Client: The target is the DNA mismatch repair protein MutT from Rhizobiaceae: MSDERLYRSAFADLVTVTGQILRGDCITQYAAICVRDHGDDVDILLITSRDTGRWVIPKGWGMRNKKAHQVARREAWEEAGVIGKVKKKPFGFYTYAKRLRGGGIVPAIVQVHLLHVHETRADFPELGQRVVRWFNPSEAASLVKEPELRSMVRQVPAYLNHR

The starting minibinder is: MLDFFSAPPDEVELFVTMFADEDDDSVSATIYLRRRKVNGKPVYSALIYPDDDESAPLKEVTANTKEELIAALEEAVREL

The two are predicted to dock like this:
């Protein structure tokens, strides 16, 4: 924590990304907050990132000929094996800085949709590539790092009238 | 692509979070970006935060254009 040089390097990268955001040079991804009822409670699904093991929600790139909520639903199926009804209206947005293969950094804006899970499958396309786990909303919020995602996760119970 | 800072709302807020290393999240940084209207004109601001939500911002910059905001941020970072 005491190495100011480490902070300055991160802030310099962040200023570069901020410039890209202000110019509109952002990539867009689509994601699902997958929820299920469990008695009087609500569970939220998280998965681990393949690269870092960090807790995130299922997300991916846009696709030609697919609407945003359809992409979010597809990613939830492919990455987590969940099937359910996805809300067409976005629940919210969050950002993160994405490092590209060539070493560049770009801002990613993630459009988030709620998905109410009706079924989970043990066999699904990306089985074994990530840890897939259900958490209560308070625990889920403590595990994700992006501020806007954390806030969205905290809001889920009130939105669904379960808390 | 969505362009949040060119969107029509009178006030736009965005948190941009960077982790110093994908494998190490012990060092992170956040810039809180805001665009609002003051007397019918856009005002851009950015607050630079350390890696916890309880801390006061390290720097705050305000500008009347996107280009001025970037320049102010570059200067602010050099002062950290």
């Amino acid at each position: 924590m005491s190495d100011e040089r480490l902070y300055r390097s991160a802030f310099a990268d962040l200023v570069t990304v901020t410039g890209q955001i202000l110019r509109g040079d952002c990539i867009t991804q689509y994601a699902a907050i997958c929820v299920r009822d469990h008695g009087d409670d609500v569970d939220i699904l998280l998965i681990t990132s393949r690269d870092t093991g960090r807790w995130v929600i299922p997300k991916g790139w846009g696709m030609r000929n697919k609407k945003a909520h359809q992409v979010a639903r597809r990613e939830a199926w492919e990455e987590a094996g969940v099937i359910g009804k996805v809300k067409k209206k976005p629940f919210g947005f969050y950002t993160y800085a994405k490092r590209l293969r060539g070493g560049g950094i770009v801002p990613a804006i993630v459009q988030v949709h709620l998905l109410h899970v009706h079924e989970t499958r043990a066999d699904f396309p990306e089985l074994g590539q990530r840890v897939v786990r259900w958490f209560n909303p308070s625990e889920a919020a403590s595990l994700v790092k992006e501020p806007e995602l954390r806030s969205m996760v905290r809001q889920v119970p009130a939105y669904l009238n379960h808390r | 692509m969505l362009d949040f800072f060119s969107a029509p709302p009178d006030e736009v807020e965005l948190f941009v979070t960077m982790f110093a290393d994908e494998d190490d999240d012990s060092v992170s940084a956040t810039i809180y970006l805001r665009r609002r209207k003051v007397n019918g004109k856009p005002v851009y601001s950015a607050l630079i935060y350390p890696d916890d939500d309880e801390s006061a911002p390290l720097k705050e910059v305000t500008a009347n254009t996107k280009e001025e905001l970037i320049a102010a941020l570059e200067e602010a970072v050099r002062e950290l």

Consultant: Every structure and effect on binding discussed here is computed, not measured.

Client: What does a first step of Ile31→Met, Tyr49→His and Leu73→Ile do to the binder?

Consultant: It is predicted to be tolerated, without gain, so the starting design stays. Met31 keeps the target's Leu14 and trades Val15 for Thr18, while Ile73 only brushes those last two. His49 gives up a marginal contact with the target's Phe11.

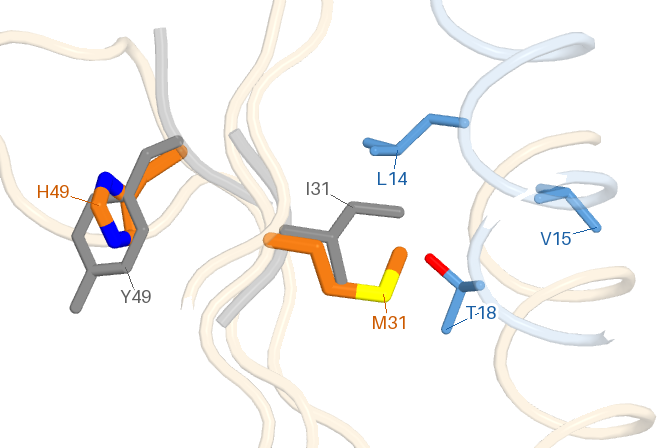
Ile31→Met and Tyr49→His near target Leu14, Val15 and Thr18, with old side chains gray, new ones orange and target residues blue. Each close-up shows one of several predicted models, with close polar atoms joined by dashes; a bond that most other predictions lack is treated as absent in the text.

Client: And Asp3→Glu with Leu73→Gln?

Consultant: Predicted affinity is about unchanged, and neither is kept. Glu3 leaves the target's Gly24. Gln73 still meets the target's Val15 and adds a hydrogen bond to Thr18, suggesting that this spot can accommodate a polar group.

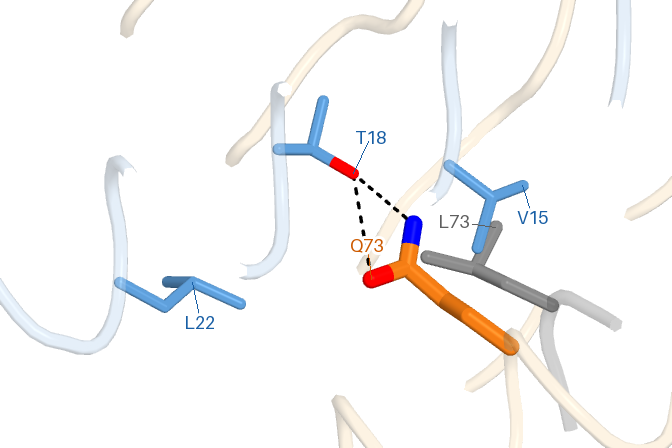
Leu73→Gln beside target Val15, Thr18 and Leu22.

Client: What about Ala29→Arg with Asp51→Glu?

Consultant: This is expected to be a stronger binder and becomes the best design so far. Ala29 reached only the target's Phe11, whereas Arg29 also covers Tyr7 and Ala10, and Glu51 settles against Tyr7. Longer side chains probably cover this helix better, though the two share the credit.

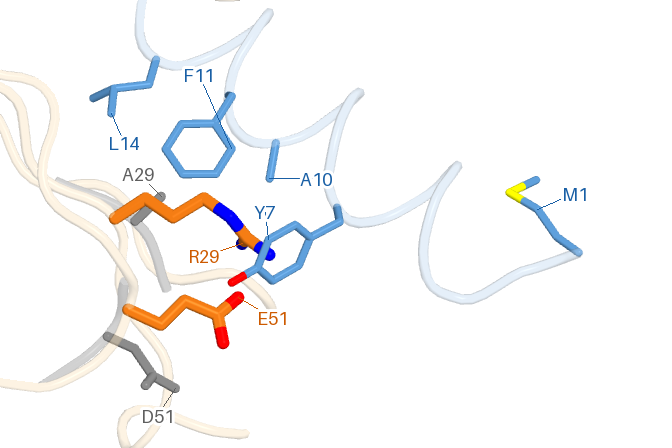
Ala29→Arg and Asp51→Glu with target Tyr7, Ala10 and Phe11.

Client: From there, Met18→Glu and Leu47→Ala?

Consultant: Predicted affinity falls sharply, and no reliable pose emerges. Met18 lay against the target's Asp13, Leu14, Val17 and Ala97, a largely nonpolar patch where a carboxylate would plausibly be costly. Leu47 had no lasting target contact, but could matter to the fold.

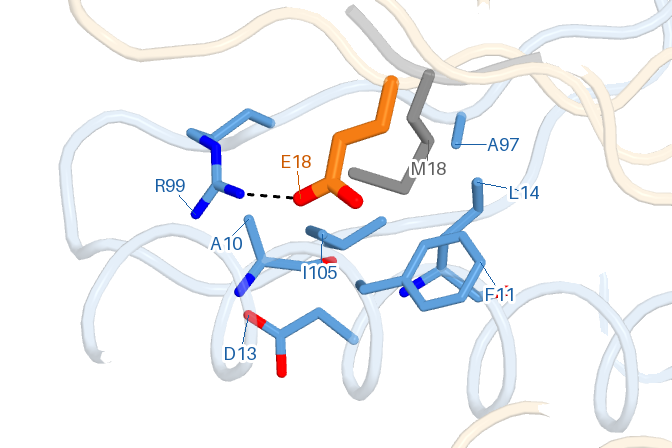
Met18→Glu among target Asp13, Leu14 and Ala97.

Client: How does the step with Met1→Pro, Phe19→Ser and Glu22→Asp fare?

Consultant: It is predicted to destabilize the complex. Ser19 loses the contact that the ring made with the target's Lys145. Asp22 exchanges a hydrogen bond to the backbone of the target's Arg54 for a salt bridge with Arg99, which apparently does not compensate. Position 1 remains peripheral.

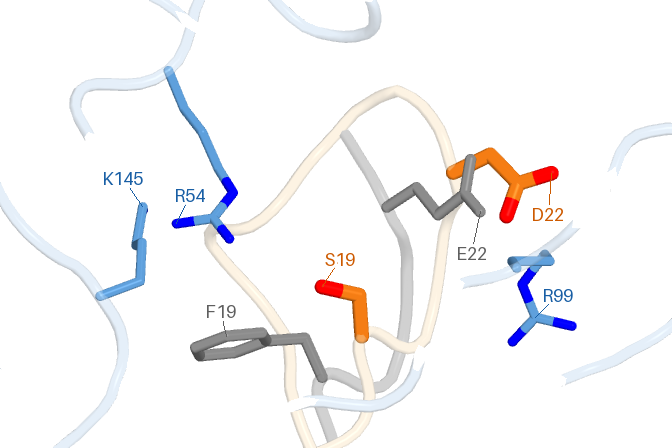
Glu22→Asp and Phe19→Ser near target Arg54, Arg99 and Lys145.

Client: And Phe5→Arg, Met18→Lys and Asp21→Asn?

Consultant: They are predicted to be severely damaging, with no dependable pose. Phe5 rested on the target's Leu22, while Asp21 only grazed Arg54. Replacing both Phe5 and Met18 with charged residues removes two hydrophobic contact points, the likeliest explanation.

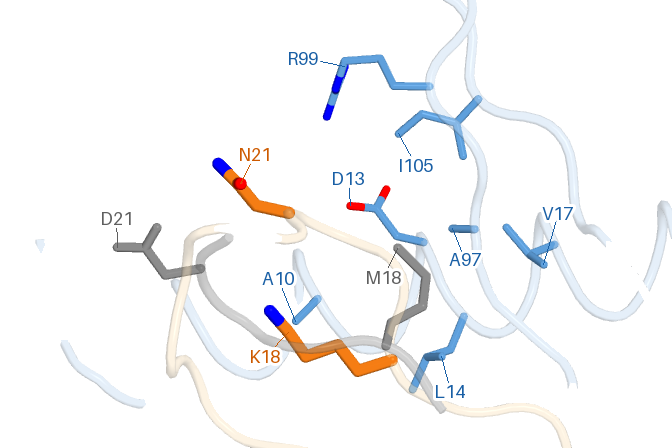
Met18→Lys and Asp21→Asn with target Asp13, Leu14, Val17 and Ala97.

Client: What happens with Glu22→Leu and Val77→Leu?

Consultant: The result is expected to be a weaker binder. The binder's Leu22 meets the target's Leu6 but loses the hydrogen bond to Arg54. Val77 touched both Phe11 and Val15 on the target, and Leu77 keeps only Phe11, so extra bulk may fit less well here.

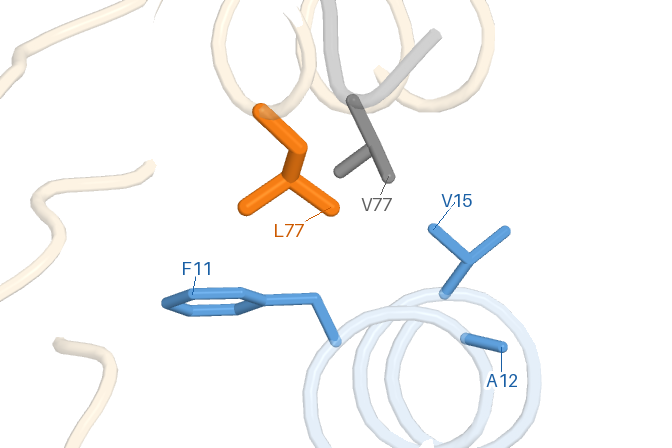
Val77→Leu facing target Phe11, Ala12 and Val15.

Client: And a step combining Glu22→Arg, Arg29→Glu and Glu51→Ala?

Consultant: Predicted affinity falls. Glu29 retains only the target's Phe11, and Ala51 no longer reaches Tyr7, undoing the earlier coverage of that helix. Arg22 also loses the bond to the target's Arg54 and merely skims Thr52.

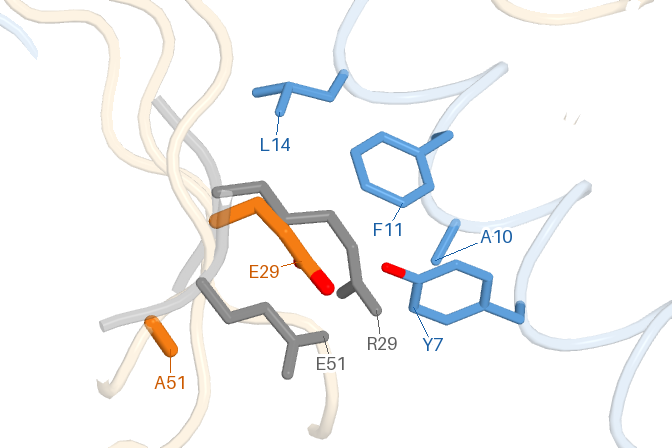
Arg29→Glu and Glu51→Ala by target Tyr7, Ala10 and Phe11.

Client: What of Phe19→His with Leu58→Met?

Consultant: The pair is predicted to destabilize the complex greatly, leaving the pose uncertain. Phe19 lay along the target's Lys145, whereas Leu58 hardly reached Phe11. A smaller, more polar ring may suit lysine's hydrocarbon stem poorly, but the substitutions cannot be separated.

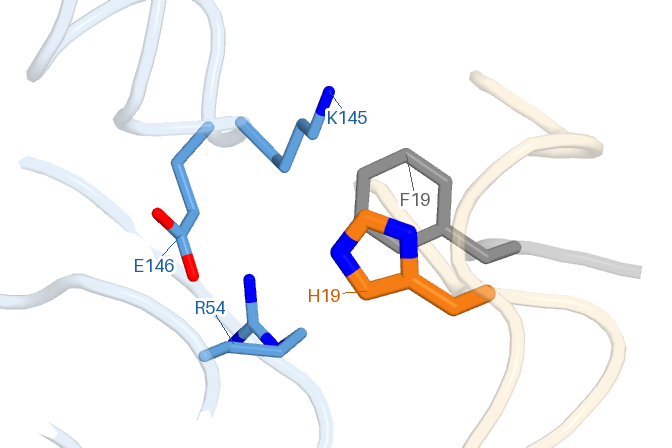
Phe19→His near target Arg54, Lys145 and Glu146.

Client: And Glu22→Gln with Leu33→Glu?

Consultant: This is expected to be a far weaker binder, again without a trustworthy pose. Leu33 nestled against the target's Thr18 and Leu22, where burying a charge is probably unfavorable. Gln22 could in principle still bond to the backbone of the target's Arg54, which makes Glu33 more suspect.

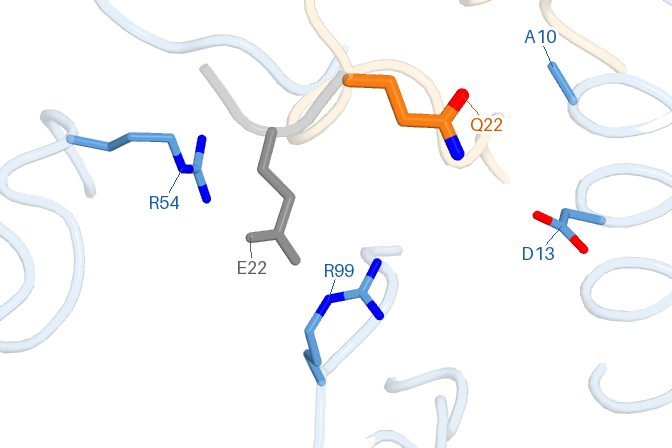
Glu22→Gln with target Asp13, Arg54 and Arg99.

Client: What about Leu2→Pro, Asp21→Ser and Ser26→Leu?

Consultant: They are predicted to be advantageous, giving a new best design so far. Leu26 reaches the target's Thr52, where serine had no stable contact, and the binder's Phe5 and Leu14 pick up the target's Ile21. That added packing may outweigh the losses: Pro2 leaves the target's Phe93, and both Ser21 and Glu22 let go of Arg54.

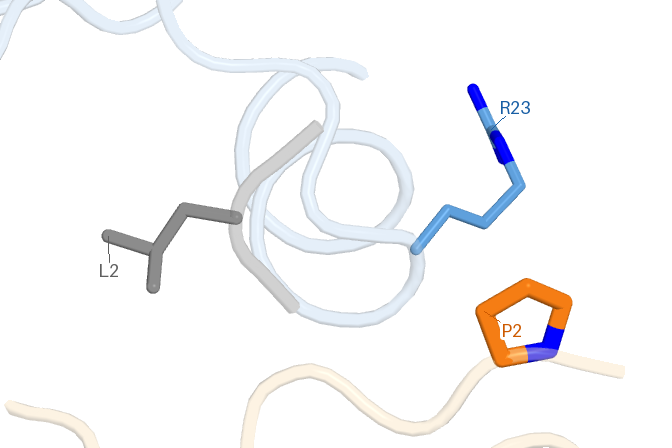
Leu2→Pro near target Arg23, with the old binder overlaid on the new pose.

Client: Building on that, Arg29→Val and Glu74→Arg?

Consultant: Predicted affinity rises, and both are carried into the best design so far. Arg29 had retreated to the target's Phe11 alone, whereas Val29 touches Tyr7, Ala10, Phe11 and Leu14. A compact hydrophobic side chain seems to suit this patch, though Arg74, still against the target's Val15, may contribute. The binder's Phe19 also gains the target's Tyr96, and Glu22 pairs with the target's Arg5.

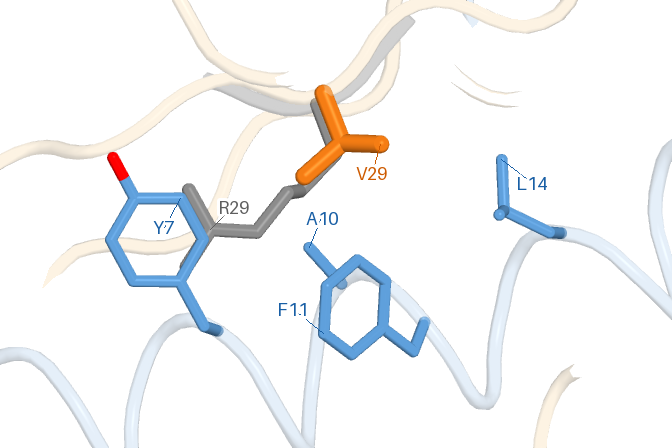
Arg29→Val among target Tyr7, Ala10, Phe11 and Leu14.

Client: How does the step with Ile31→Leu and Glu51→Ala turn out?

Consultant: It is predicted to be damaging. Leu31 meets the target's Leu14 just as isoleucine did. Glu51, however, now forms a salt bridge with the target's Lys145, which alanine cannot make. That loss is a plausible cause, along with the newly gained Tyr96 and Arg5 contacts disappearing.

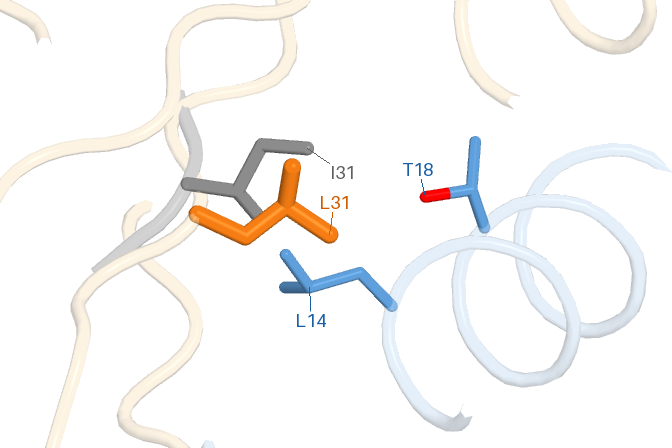
Ile31→Leu beside target Leu14 and Thr18.

Client: And Met18→Glu with Glu54→Leu?

Consultant: Predicted affinity falls steeply. The pose shifts, with Glu18 abandoning the target's Leu14, Val17 and Ala97 for Thr52, and the binder's Phe15 and Val16 shedding contacts. Neither side chain at binder position 54 engages the target consistently, which points toward position 18.

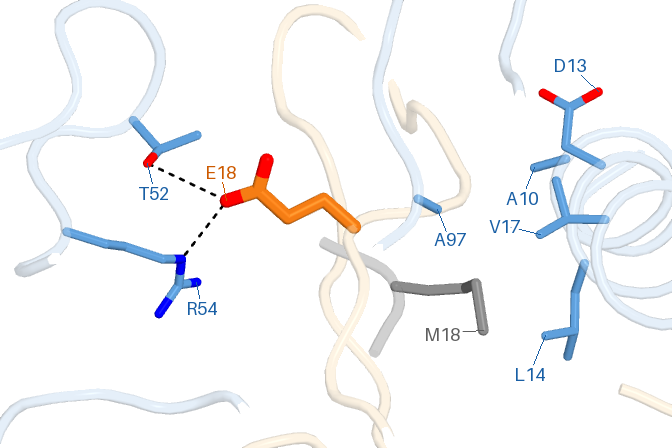
Met18→Glu with target Leu14, Val17, Thr52 and Ala97.

Client: What about Phe15→Ala, Met18→Glu and Leu58→Val?

Consultant: This is expected to be a much weaker binder. Ala15 still touches the target's Pro147 and Glu148, and Val58 its Phe11. Glu18 forms a salt bridge with the target's Arg99 but sits close to the like-charged Asp13, and the binder's Thr17 loses its backbone bond to the target's Thr95. The salt bridge seems a poor substitute for hydrophobic packing.

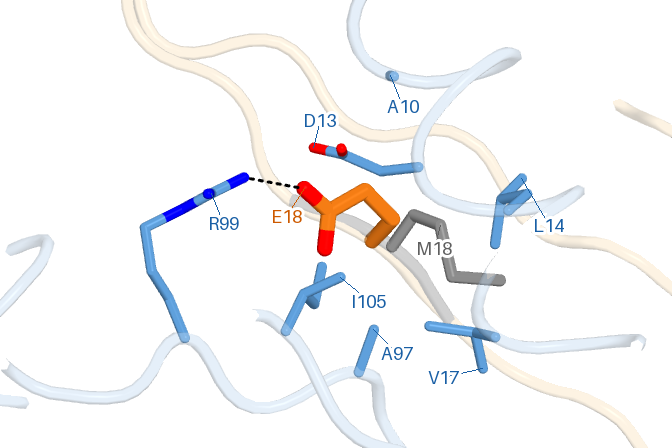
Met18→Glu among target Asp13, Leu14, Ala97 and Arg99.

Client: Which design is best overall?

Consultant: The one completed by Arg29→Val and Glu74→Arg, which is expected to be a far stronger binder than the start. It also carries Leu2→Pro, Asp21→Ser, Ser26→Leu and Asp51→Glu: MPDFFSAPPDEVELFVTMFASEDDDLVSVTIYLRRRKVNGKPVYSALIYPEDDESAPLKEVTANTKEELIAALREAVREL

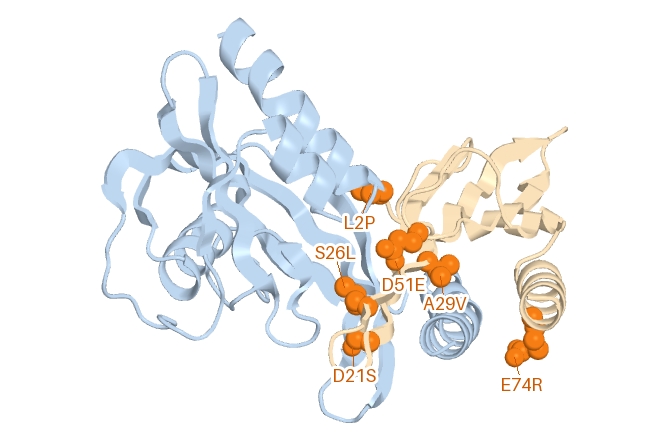
The final complex, with the target pale blue, the binder pale orange and side chains that differ from the start as orange spheres.

Client: So what does this target want from a binder?

Consultant: The predictions favor hydrophobic coverage of the target's helical surface from Leu6 to Leu22, supplied by the binder's Phe5, Met18, Val29, Ile31, Leu33, Ile70 and Val77. They favor a binder strand alongside the target's Thr95 and Ala97, with Thr17 making backbone hydrogen bonds and Phe19 lying against the target's Tyr96 and Lys145. Around this core, they favor Leu26 against the target's Thr52, and acidic side chains at 22 and 51, facing its Arg5 and Lys145.

They disfavor charge at binder position 18 most clearly, since every such variant is predicted to be much weaker. Charge at 5 or 33, smaller polar residues at 19, alanine at 51 and replacing Glu22 also look risky, while 73 appears permissive. Every substitution came with others, so these preferences remain inferences.